User: An aspartate sits beside a leucine on a helix near the C terminus of my target, the EIIB type-3 domain of the lactose-specific PTS component EIICB from Staphylococcus aureus. The binder is a nanobody.

Target: QTNVLVLCAGGGTSGLLANALNKAAEEYHVPVKAAAGGYGAHMDIMKEYQLIILAPQVASNYEDIKQDTDRLGIKLAKTQGAEYIKLTRDGQAALDFVQQQFEN

Starting binder: QVQLQESGGGLVQPGGSLRLSCAASGFALYFFDMSWVRQAPGEGREWVSSISKYPGTTYYADSVKGRFTIARDNVKNTLYLLMDSLKSDDTAVYYCARKKSSSSSSGAYYWGQGTQVTVSS

Folding the sequences together gives this model.
């Protein structure tokens, strides 16, 4: 199973992408499970995930968190505002975004 | 590292059945389009069947349609080719394949070592 964590600044916006991913994963029978969380509280739960996606409001923290994700072998991606909105509305696009992070 | 290992080939009489397996390691099978390709002695490689990463749409060459079934097991990370009503023309080495990059239109592939299928009376 591929576990994905979406981090945001604190509001519910990370839940939108997490929900889109979970709905698409169920529809297409893909073992992907997404969770939402706030940036800053992520340190103790990061080990449970294979990919962390930064929502646009916390994308500027990419370099700070990359030190930890590299050390733990966790994939890290950030999103832009327009891109993020598209992903929350198109579950197949959201799954494609996730898949792209695991290409060799 | 990305590895593909085919198995399940053998000698079978015309009209017989075989199930080929392709064990994948180093990547999650369900994130990639996967294909079976075969090569008869002295021939080029011939595409046989593909399954899309999602929604899992299956595709077949006309020569095998109705006789072969591609399937995958996401838990075992294994791709299958179920072959029924085998003919002598199906004799070949069978390979599973994955593109190295989904963004490349004319891409290099990862290939397995192949498994021999021989159909003879």
């Amino acid at each position: 199973q591929t576990n994905v964590l979406v981090l945001c600044a604190g509001g519910g916006t990370s839940g939108l992408l997490a929900n889109a991913l979970n709905k698409a994963a169920e529809e297409y029978h893909v073992p992907v499970k997404a969770a939402a969380g706030g940036y800053g509280a992520h340190m103790d739960i990061m080990k449970e995930y294979q990919l962390i996606i930064l929502a646009p409001q916390v994308a500027s923290n990419y370099e700070d968190i990359k030190q930890d994700t590299d050390r733990l072998g966790i994939k890290l991606a950030k999103t832009q505002g327009a891109e993020y909105i598209k992903l929350t509305r198109d579950g197949q696009a959201a799954l494609d975004f996730v898949q792209q992070q695991f290409e060799n | 590292q990305v590895q593909l290992q085919e198995s399940g080939g053998g000698l079978v009489q015309p009209g017989g059945s075989l199930r080929l397996s392709c064990a994948a390691s180093g990547f999650a099978l369900y994130f990639f389009d996967m294909s079976w390709v075969r090569q008869a002695p002295g021939e080029g490689r011939e595409w046989v069947s593909s399954i899309s990463k999602y929604p899992g749409t299956t595709y077949y060459a006309d020569s095998v349609k109705g006789r072969f079934t591609i399937a995958r097991d996401n838990v075992k990370n294994t791709l299958y080719l179920l072959m029924d009503s085998l003919k002598s023309d199906d004799t070949a080495v069978y390979y599973c394949a994955r593109k190295k990059s989904s963004s490349s239109s004319s891409g290099a592939y990862y290939w397995g070592q192949g498994t021999q299928v021989t159909v003879s009376s």

Model: The structures and every effect on binding come from computation, not experiment. Numbering runs sequentially along each chain, without an antibody scheme. Each mutant is compared with the template, the best design so far.

User: Is the mutant with p.Tyr30Val and p.Ser102Lys worse at binding than the starting template?

Model: Yes, it is predicted to be worse. CDR1 loses an aromatic ring and CDR3 gains a positive charge. Neither design can be placed reliably on the target, so contacts cannot explain the difference.

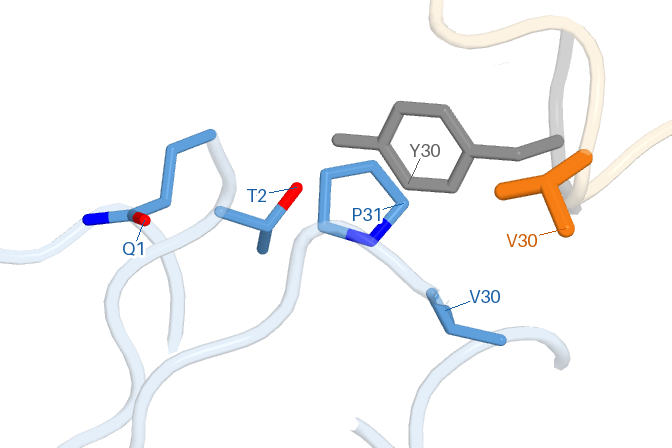
Binder substitution p.Tyr30Val, with the old side chain gray, the new one orange, and target Gln1, Thr2, Val30 and Pro31 blue. Each close-up shows one of several predicted models, with close polar atoms joined by dashes; some don't hold up in repeat predictions, and the text doesn't count them.

User: Do p.Pro55Val and p.Ser101Lys leave binding unchanged?

Model: No, predicted binding goes up, and this mutant becomes the template. The binder now takes a definite position, with its CDR2 Val55 against the ring of target Tyr28 and its CDR3 Lys101 grazing target Glu103. Nonpolar packing and opposite charges could both help, but their contributions are not separated.

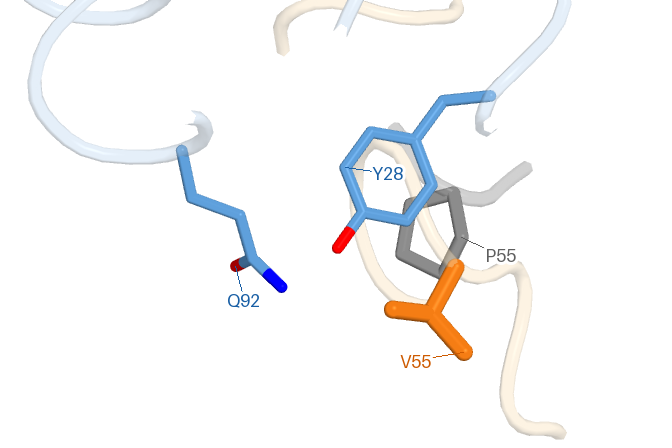
Binder substitution p.Pro55Val with target Tyr28 and Gln92.

User: If the binder carries p.Leu29Ile, p.Ser52Thr and p.Ser105Pro, does binding get stronger?

Model: No, it is expected to weaken instead. These positions, one in each CDR, make no lasting target contact before or after. However, binder Phe31 shifts from target Val30 to Val32 and Val98, binder Tyr54 leaves target Gln92, and binder Tyr30 gains a hydrogen bond to target Thr2. Altered loop shapes may seat these rings less well.

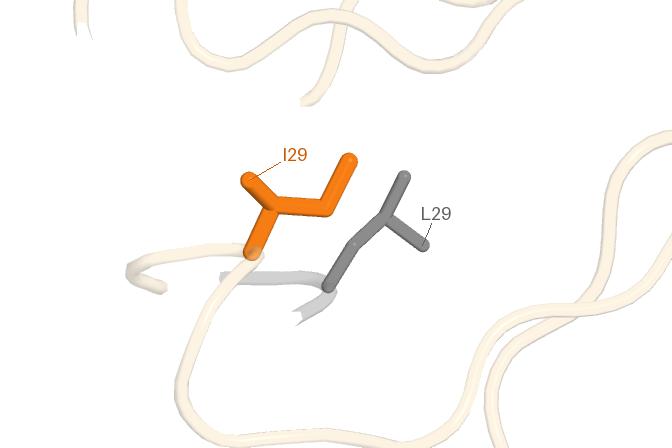
Binder substitution p.Leu29Ile, with no target residue close enough to draw.

User: How do p.Ser52Thr and p.Ala108Gly change affinity?

Model: They probably leave modelled affinity unchanged, so the template stays. Adding a methyl group in CDR2 and removing one in CDR3 creates no direct contact. Binder Lys101 gains a salt bridge to target Glu103, without evident benefit.

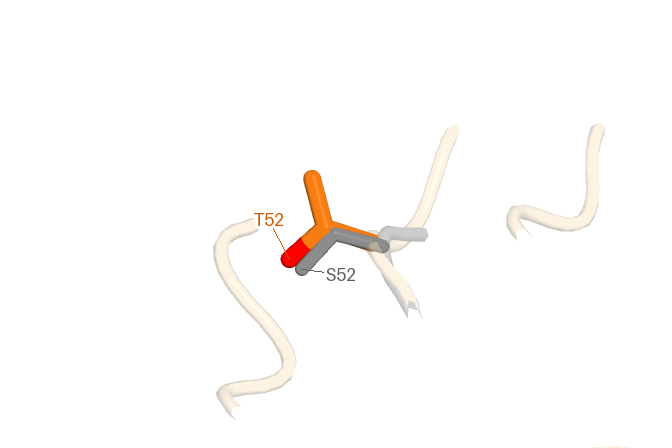
Binder substitution p.Ser52Thr, with no target residue in drawing range.

User: Would p.Tyr30Leu, p.Phe32Tyr and p.Val55Ala likely compromise the binder's hold?

Model: Unlikely; the predicted hold stays about the same, and none is kept. Binder Leu30 retains the tyrosine's contact with target Val30 but not Pro31. Binder residue 32 trades packing against target Gln99 for a hydrogen bond to Glu103, and the smaller binder Ala55 only brushes target Tyr28 and Gln92. Binder Tyr54 also reaches target Val30, so gains may offset losses.

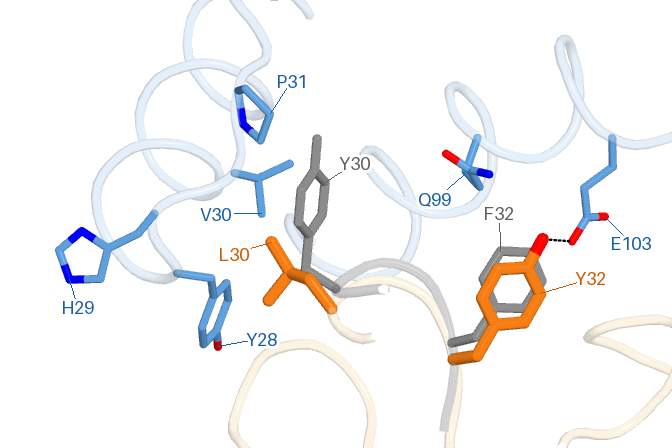
Binder substitutions p.Tyr30Leu and p.Phe32Tyr with target Val30, Pro31, Gln99 and Glu103.

User: Would the p.Val55Met mutant bind more weakly than the template, or more strongly?

Model: Probably neither; computed binding is roughly equal, and valine stays. Both nonpolar side chains lie against target Tyr28, so extra length seems to add little. Binder Asn74 gains a hydrogen bond to the backbone of target His29, while binder Phe31 loses target Val30.

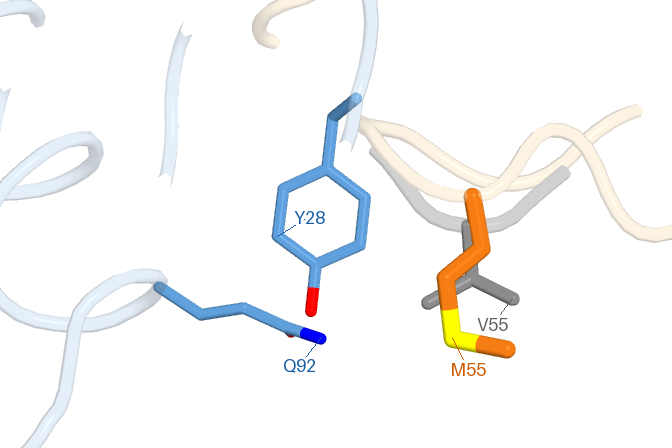
Binder substitution p.Val55Met with target Tyr28 and Gln92.

User: Is the mutant with p.Ala28Gly, p.Ser52Thr and p.Ala108Gly worse at binding than the template?

Model: No, it is predicted to be better, and all three enter the template. None makes steady target contact, but binder Tyr54 gains target Val30, and binder framework Asn74 hydrogen-bonds to the backbone of target His29. Since the other two substitutions are neutral as a pair, p.Ala28Gly appears decisive in this background, perhaps by letting CDR1 bend more freely.

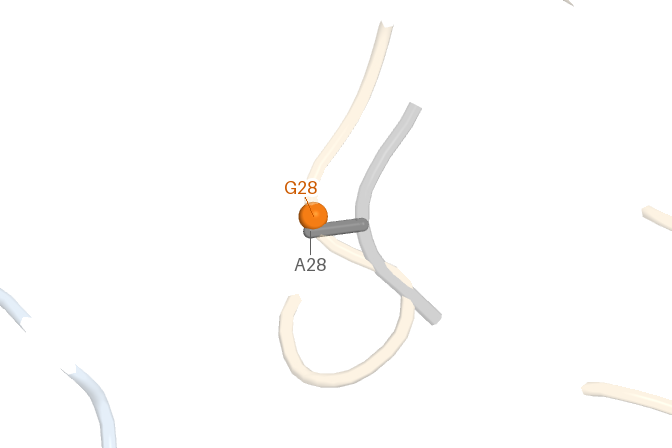
Binder substitution p.Ala28Gly, with no target residue near enough to show.

User: Do p.Phe32Asn and p.Tyr54Gln leave binding unchanged?

Model: No, predicted binding falls sharply, and no reliable complex emerges. In the template, binder Phe32 rests on target Gln99. Binder Tyr54 nestles among target Tyr28, Val30, Gln92, Leu95 and Asp96, hydrogen-bonding to both the backbone and side chain of that aspartate. Small amides presumably cannot replace these broad rings, though the blame cannot be divided here.

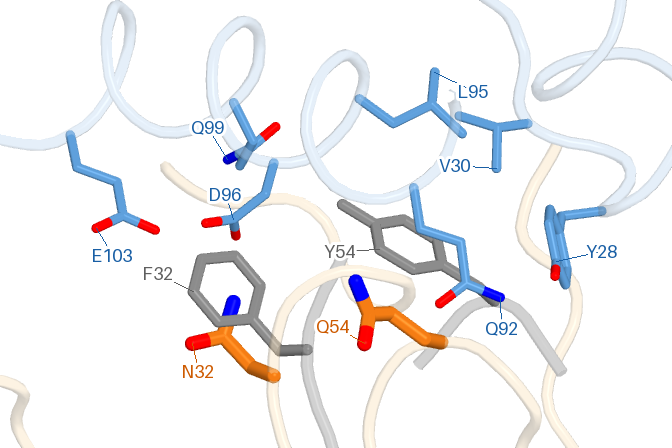
Binder substitutions p.Tyr54Gln and p.Phe32Asn with target Tyr28, Leu95, Asp96 and Gln99.

User: If the binder carries p.Phe31Met and p.Asp33Pro, does binding get stronger?

Model: No, it is expected to weaken greatly, leaving the binder's placement uncertain. In the template's CDR1, Phe31 covers target Val30, Leu95 and Gln99, while binder Asp33 has no steady partner. Either removing the ring or constraining the backbone with proline could be responsible.

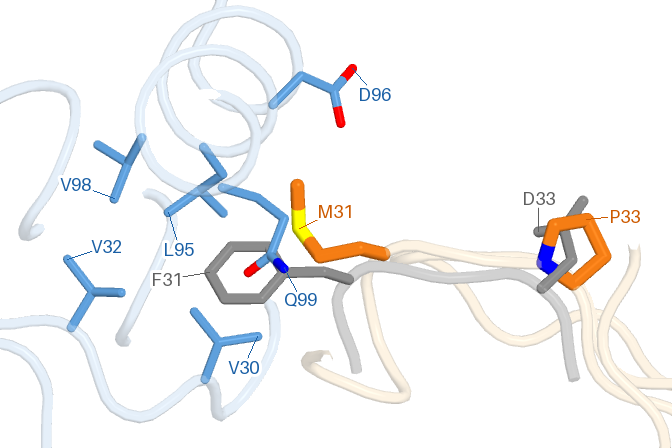
Binder substitutions p.Phe31Met and p.Asp33Pro with target Val30, Leu95, Asp96 and Gln99.

User: How does p.Lys53Asn change affinity?

Model: It lowers predicted affinity by a wide margin. Binder Lys53 in CDR2 forms a salt bridge with target Asp96, whereas the shorter, neutral asparagine touches and hydrogen-bonds to target Gln99. Binder Phe32 loses that glutamine, and binder Phe31 slides from target Val30 and Leu95 to Thr2 and Val98. The charge pair may therefore also keep the rings aligned.

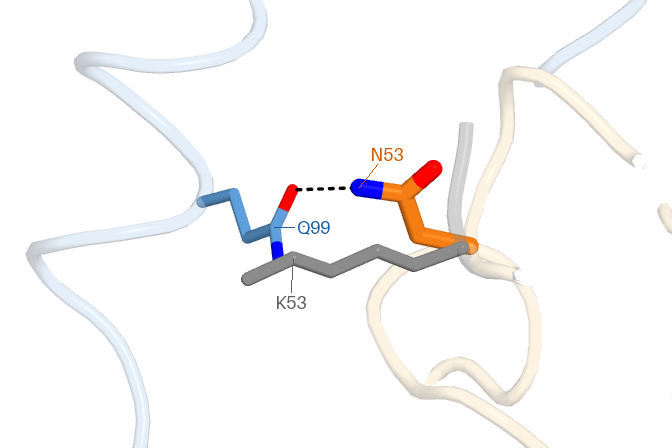
Binder substitution p.Lys53Asn with target Gln99, the old binder overlaid on the new pose.

User: Would p.Phe31Met and p.Phe32Leu likely compromise the hold?

Model: Yes, severely, according to the prediction. The template's rings cover target Val30, Leu95 and Gln99, but the mutant has no trustworthy placement. Both replacements are hydrophobic, suggesting that this surface needs a particular shape as well as nonpolar character.

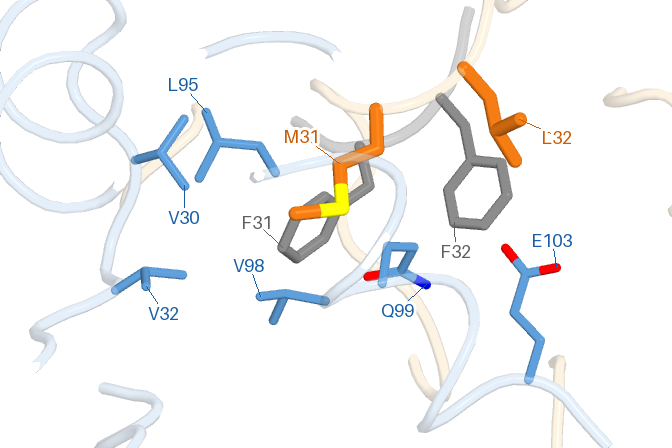
Binder substitutions p.Phe31Met and p.Phe32Leu with target Val30, Leu95 and Gln99.

User: Would the p.Lys101Leu mutant bind more weakly or more strongly?

Model: More weakly, most likely, though the prediction leaves some doubt. Both side chains lie against target Glu103. Leucine may be a poorer neighbor for a carboxylate because it offers neither a charge nor a polar group.

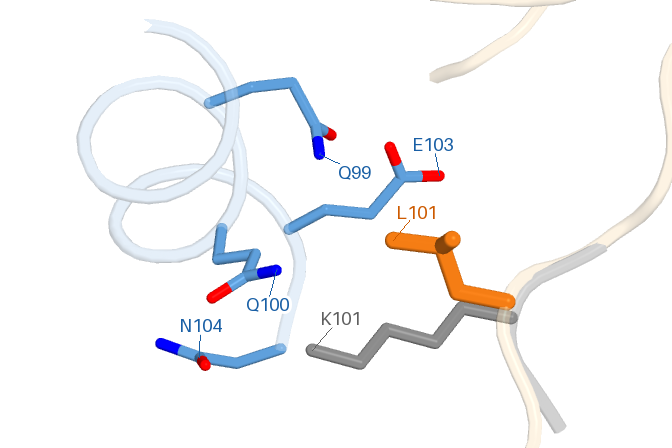
Binder substitution p.Lys101Leu with target Gln99, Gln100, Glu103 and Asn104.

User: Is the mutant with only p.Phe31Met worse at binding than the template?

Model: Yes, it is predicted to be far worse. This change alone is enough to leave the binder without a dependable position. A flat, rigid ring probably fits across target Val30, Leu95 and Gln99 in a way that flexible methionine cannot.

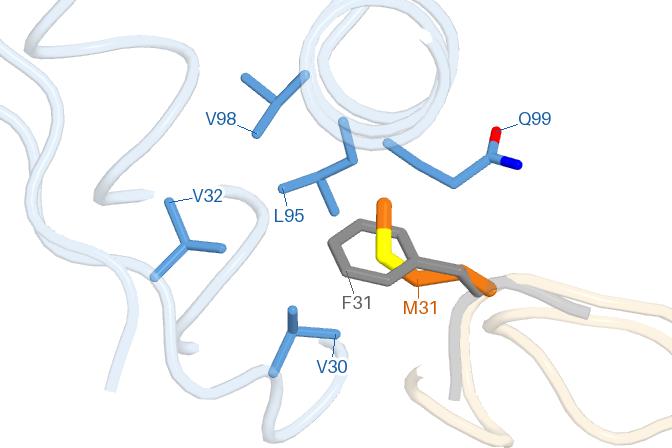
Binder substitution p.Phe31Met with target Val30, Val32, Leu95, Val98 and Gln99.

User: Do p.Tyr30Val and p.Tyr54Phe leave binding unchanged?

Model: No, computed binding goes down. Binder Phe54 keeps most of the tyrosine's packing but, lacking the hydroxyl, loses the hydrogen bonds to target Asp96. Binder Tyr30 rests on target Val30 and Pro31, whereas its replacement only skims target Tyr28 and Val30. Binder Phe32 and Asn74 also lose contacts, and gains at binder Val75 and Lys101 apparently fail to compensate. Either substitution could be costly.

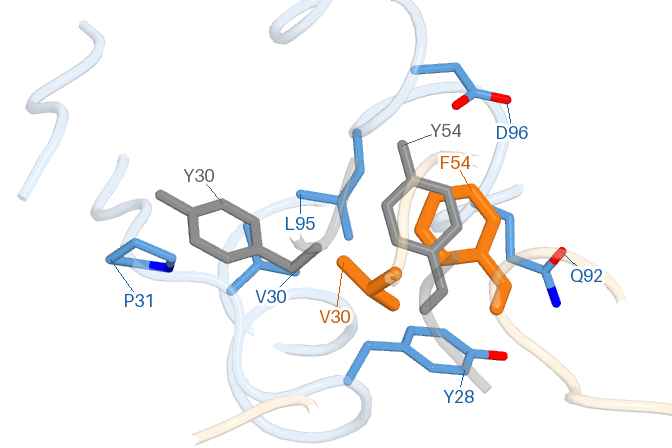
Binder substitutions p.Tyr54Phe and p.Tyr30Val with target Tyr28, Val30, Pro31 and Asp96.

User: If the binder carries p.Lys101Ser, does binding get stronger?

Model: No, predicted binding stays about the same, and lysine remains. Serine gives up the contact with target Glu103, and binder Tyr54 loses target Val30, but binder Ser102 gains hydrogen bonds to target Gln99 and Glu103. The positive charge seems dispensable when a polar neighbor can step in.

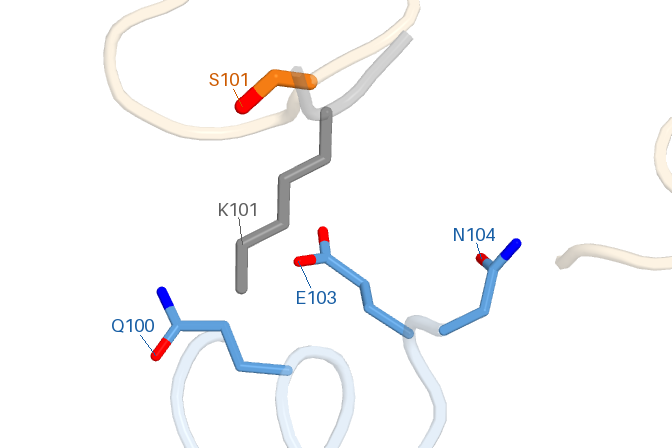
Binder substitution p.Lys101Ser with target Gln100, Glu103 and Asn104.

User: How does p.Phe32Tyr alone change affinity?

Model: It lowers modelled affinity. The ring still meets target Gln99, now reaches Glu103, and hydrogen-bonds to both, while CDR3 adds hydrogen bonds nearby. Across the interface, though, binder Tyr54 loses target Val30 and binder Asn74 loses target His29. The new polar bonds may not repay those losses and the cost of displacing water. The earlier neutral mutant with this substitution differs at other positions too.

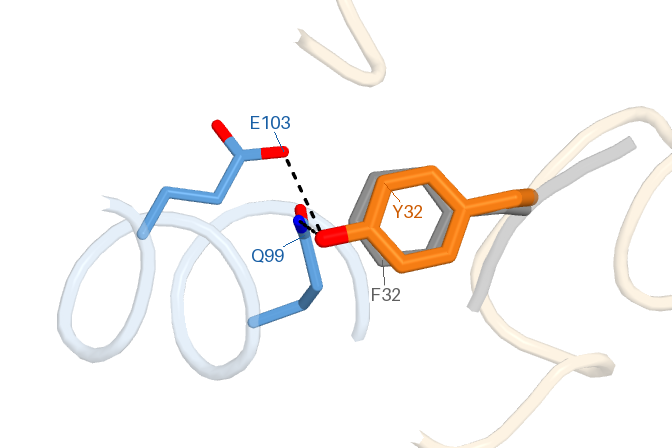
Binder substitution p.Phe32Tyr with target Gln99 and Glu103.

User: Would p.Lys53Gly, p.Val55Pro and p.Lys101Ser likely compromise the hold?

Model: Yes, the predicted hold is far weaker, with no convincing bound arrangement. The replaced residues supply the salt bridge to target Asp96, light contact with Tyr28 and Gln92, and packing against Glu103, respectively. Given p.Lys53Asn, losing the salt bridge is a plausible cause, though glycine and proline may also reshape CDR2.

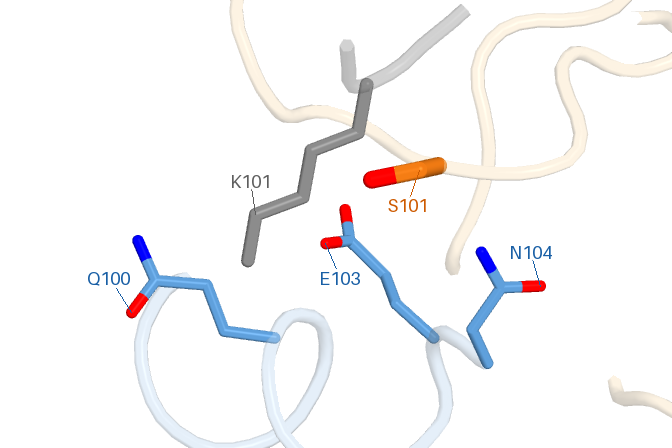
Binder substitution p.Lys101Ser near target Gln100, Glu103 and Asn104.

User: Would the p.Phe32Ser mutant bind more weakly or more strongly?

Model: Much more weakly, by prediction, and its position on the target is unresolved. Serine is probably too small to replace the ring lying along target Gln99. With tyrosine also falling short on its own, the position appears to suit a plain aromatic ring.

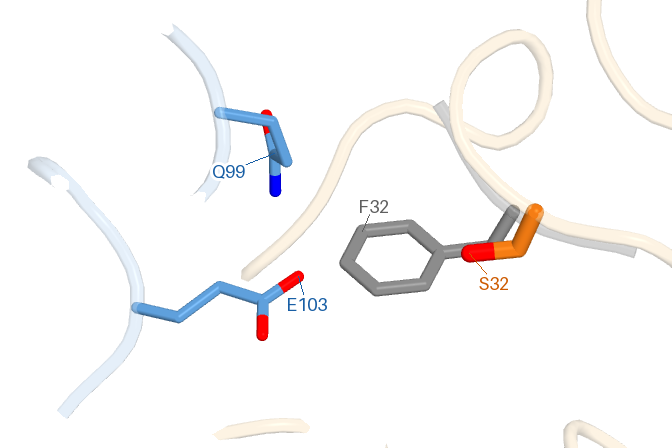
Binder substitution p.Phe32Ser with target Gln99 and Glu103.

User: Is the p.Ser105Pro mutant worse at binding than the template?

Model: No, it is predicted to be better, and it becomes the template. Neither side chain makes steady target contact, so direct interactions do not explain the gain. Proline may stiffen CDR3 usefully, although any benefit depends on context, since the earlier mutant combining it with p.Leu29Ile and p.Ser52Thr fares worse than its own template.

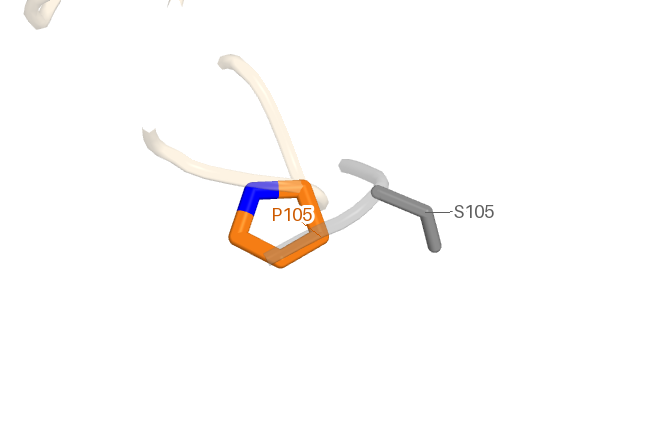
Binder substitution p.Ser105Pro, with no target residue close enough to draw.

User: Which design is best overall?

Model: The one carrying p.Ala28Gly, p.Ser52Thr, p.Pro55Val, p.Ser101Lys, p.Ser105Pro and p.Ala108Gly. It is predicted to bind far better than the starting binder, with moderate confidence in the modelled interface.

Final binder: QVQLQESGGGLVQPGGSLRLSCAASGFGLYFFDMSWVRQAPGEGREWVSSITKYVGTTYYADSVKGRFTIARDNVKNTLYLLMDSLKSDDTAVYYCARKKKSSSPSGGYYWGQGTQVTVSS

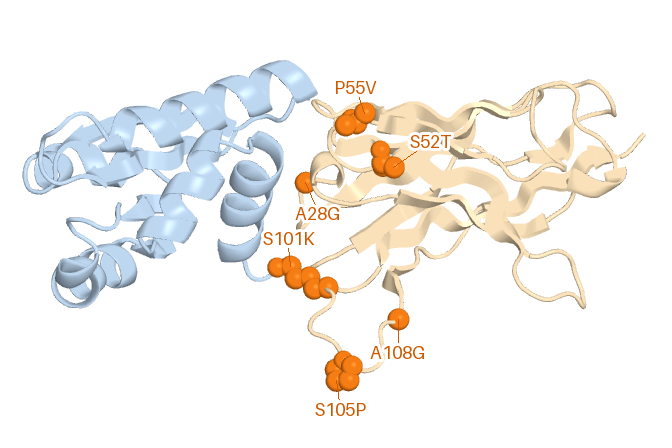
The whole final complex, with the target pale blue, the binder pale orange, and side chains that differ from the start as orange spheres.

User: What does this target want from a binder?

Model: The predictions favor an aromatic cluster beside a charge pair. Binder Phe31 covers target Val30, Leu95 and Gln99, binder Phe32 rests on target Gln99, and binder Tyr30 lies over target Val30 and Pro31. Target Asp96 takes a salt bridge from binder Lys53 and hydrogen bonds from binder Tyr54, whose ring also meets target Tyr28, Gln92 and Leu95.

At the edges, binder Asn74 hydrogen-bonds to the backbone of target Tyr28 and His29, while binder Val2, Gly26, Phe27, Arg98 and Lys101 gather around the target's terminal Asn104. Binder position 55 accepts valine or methionine, and position 101 accepts lysine or serine but probably not leucine. Binder Gly28 and Pro105 appear to help indirectly.

The predictions argue against removing the rings at binder positions 31 and 32, neutralizing binder Lys53, or assuming that extra hydrogen bonds always help. They also favor keeping binder Tyr54, although its replacements appear only alongside other substitutions.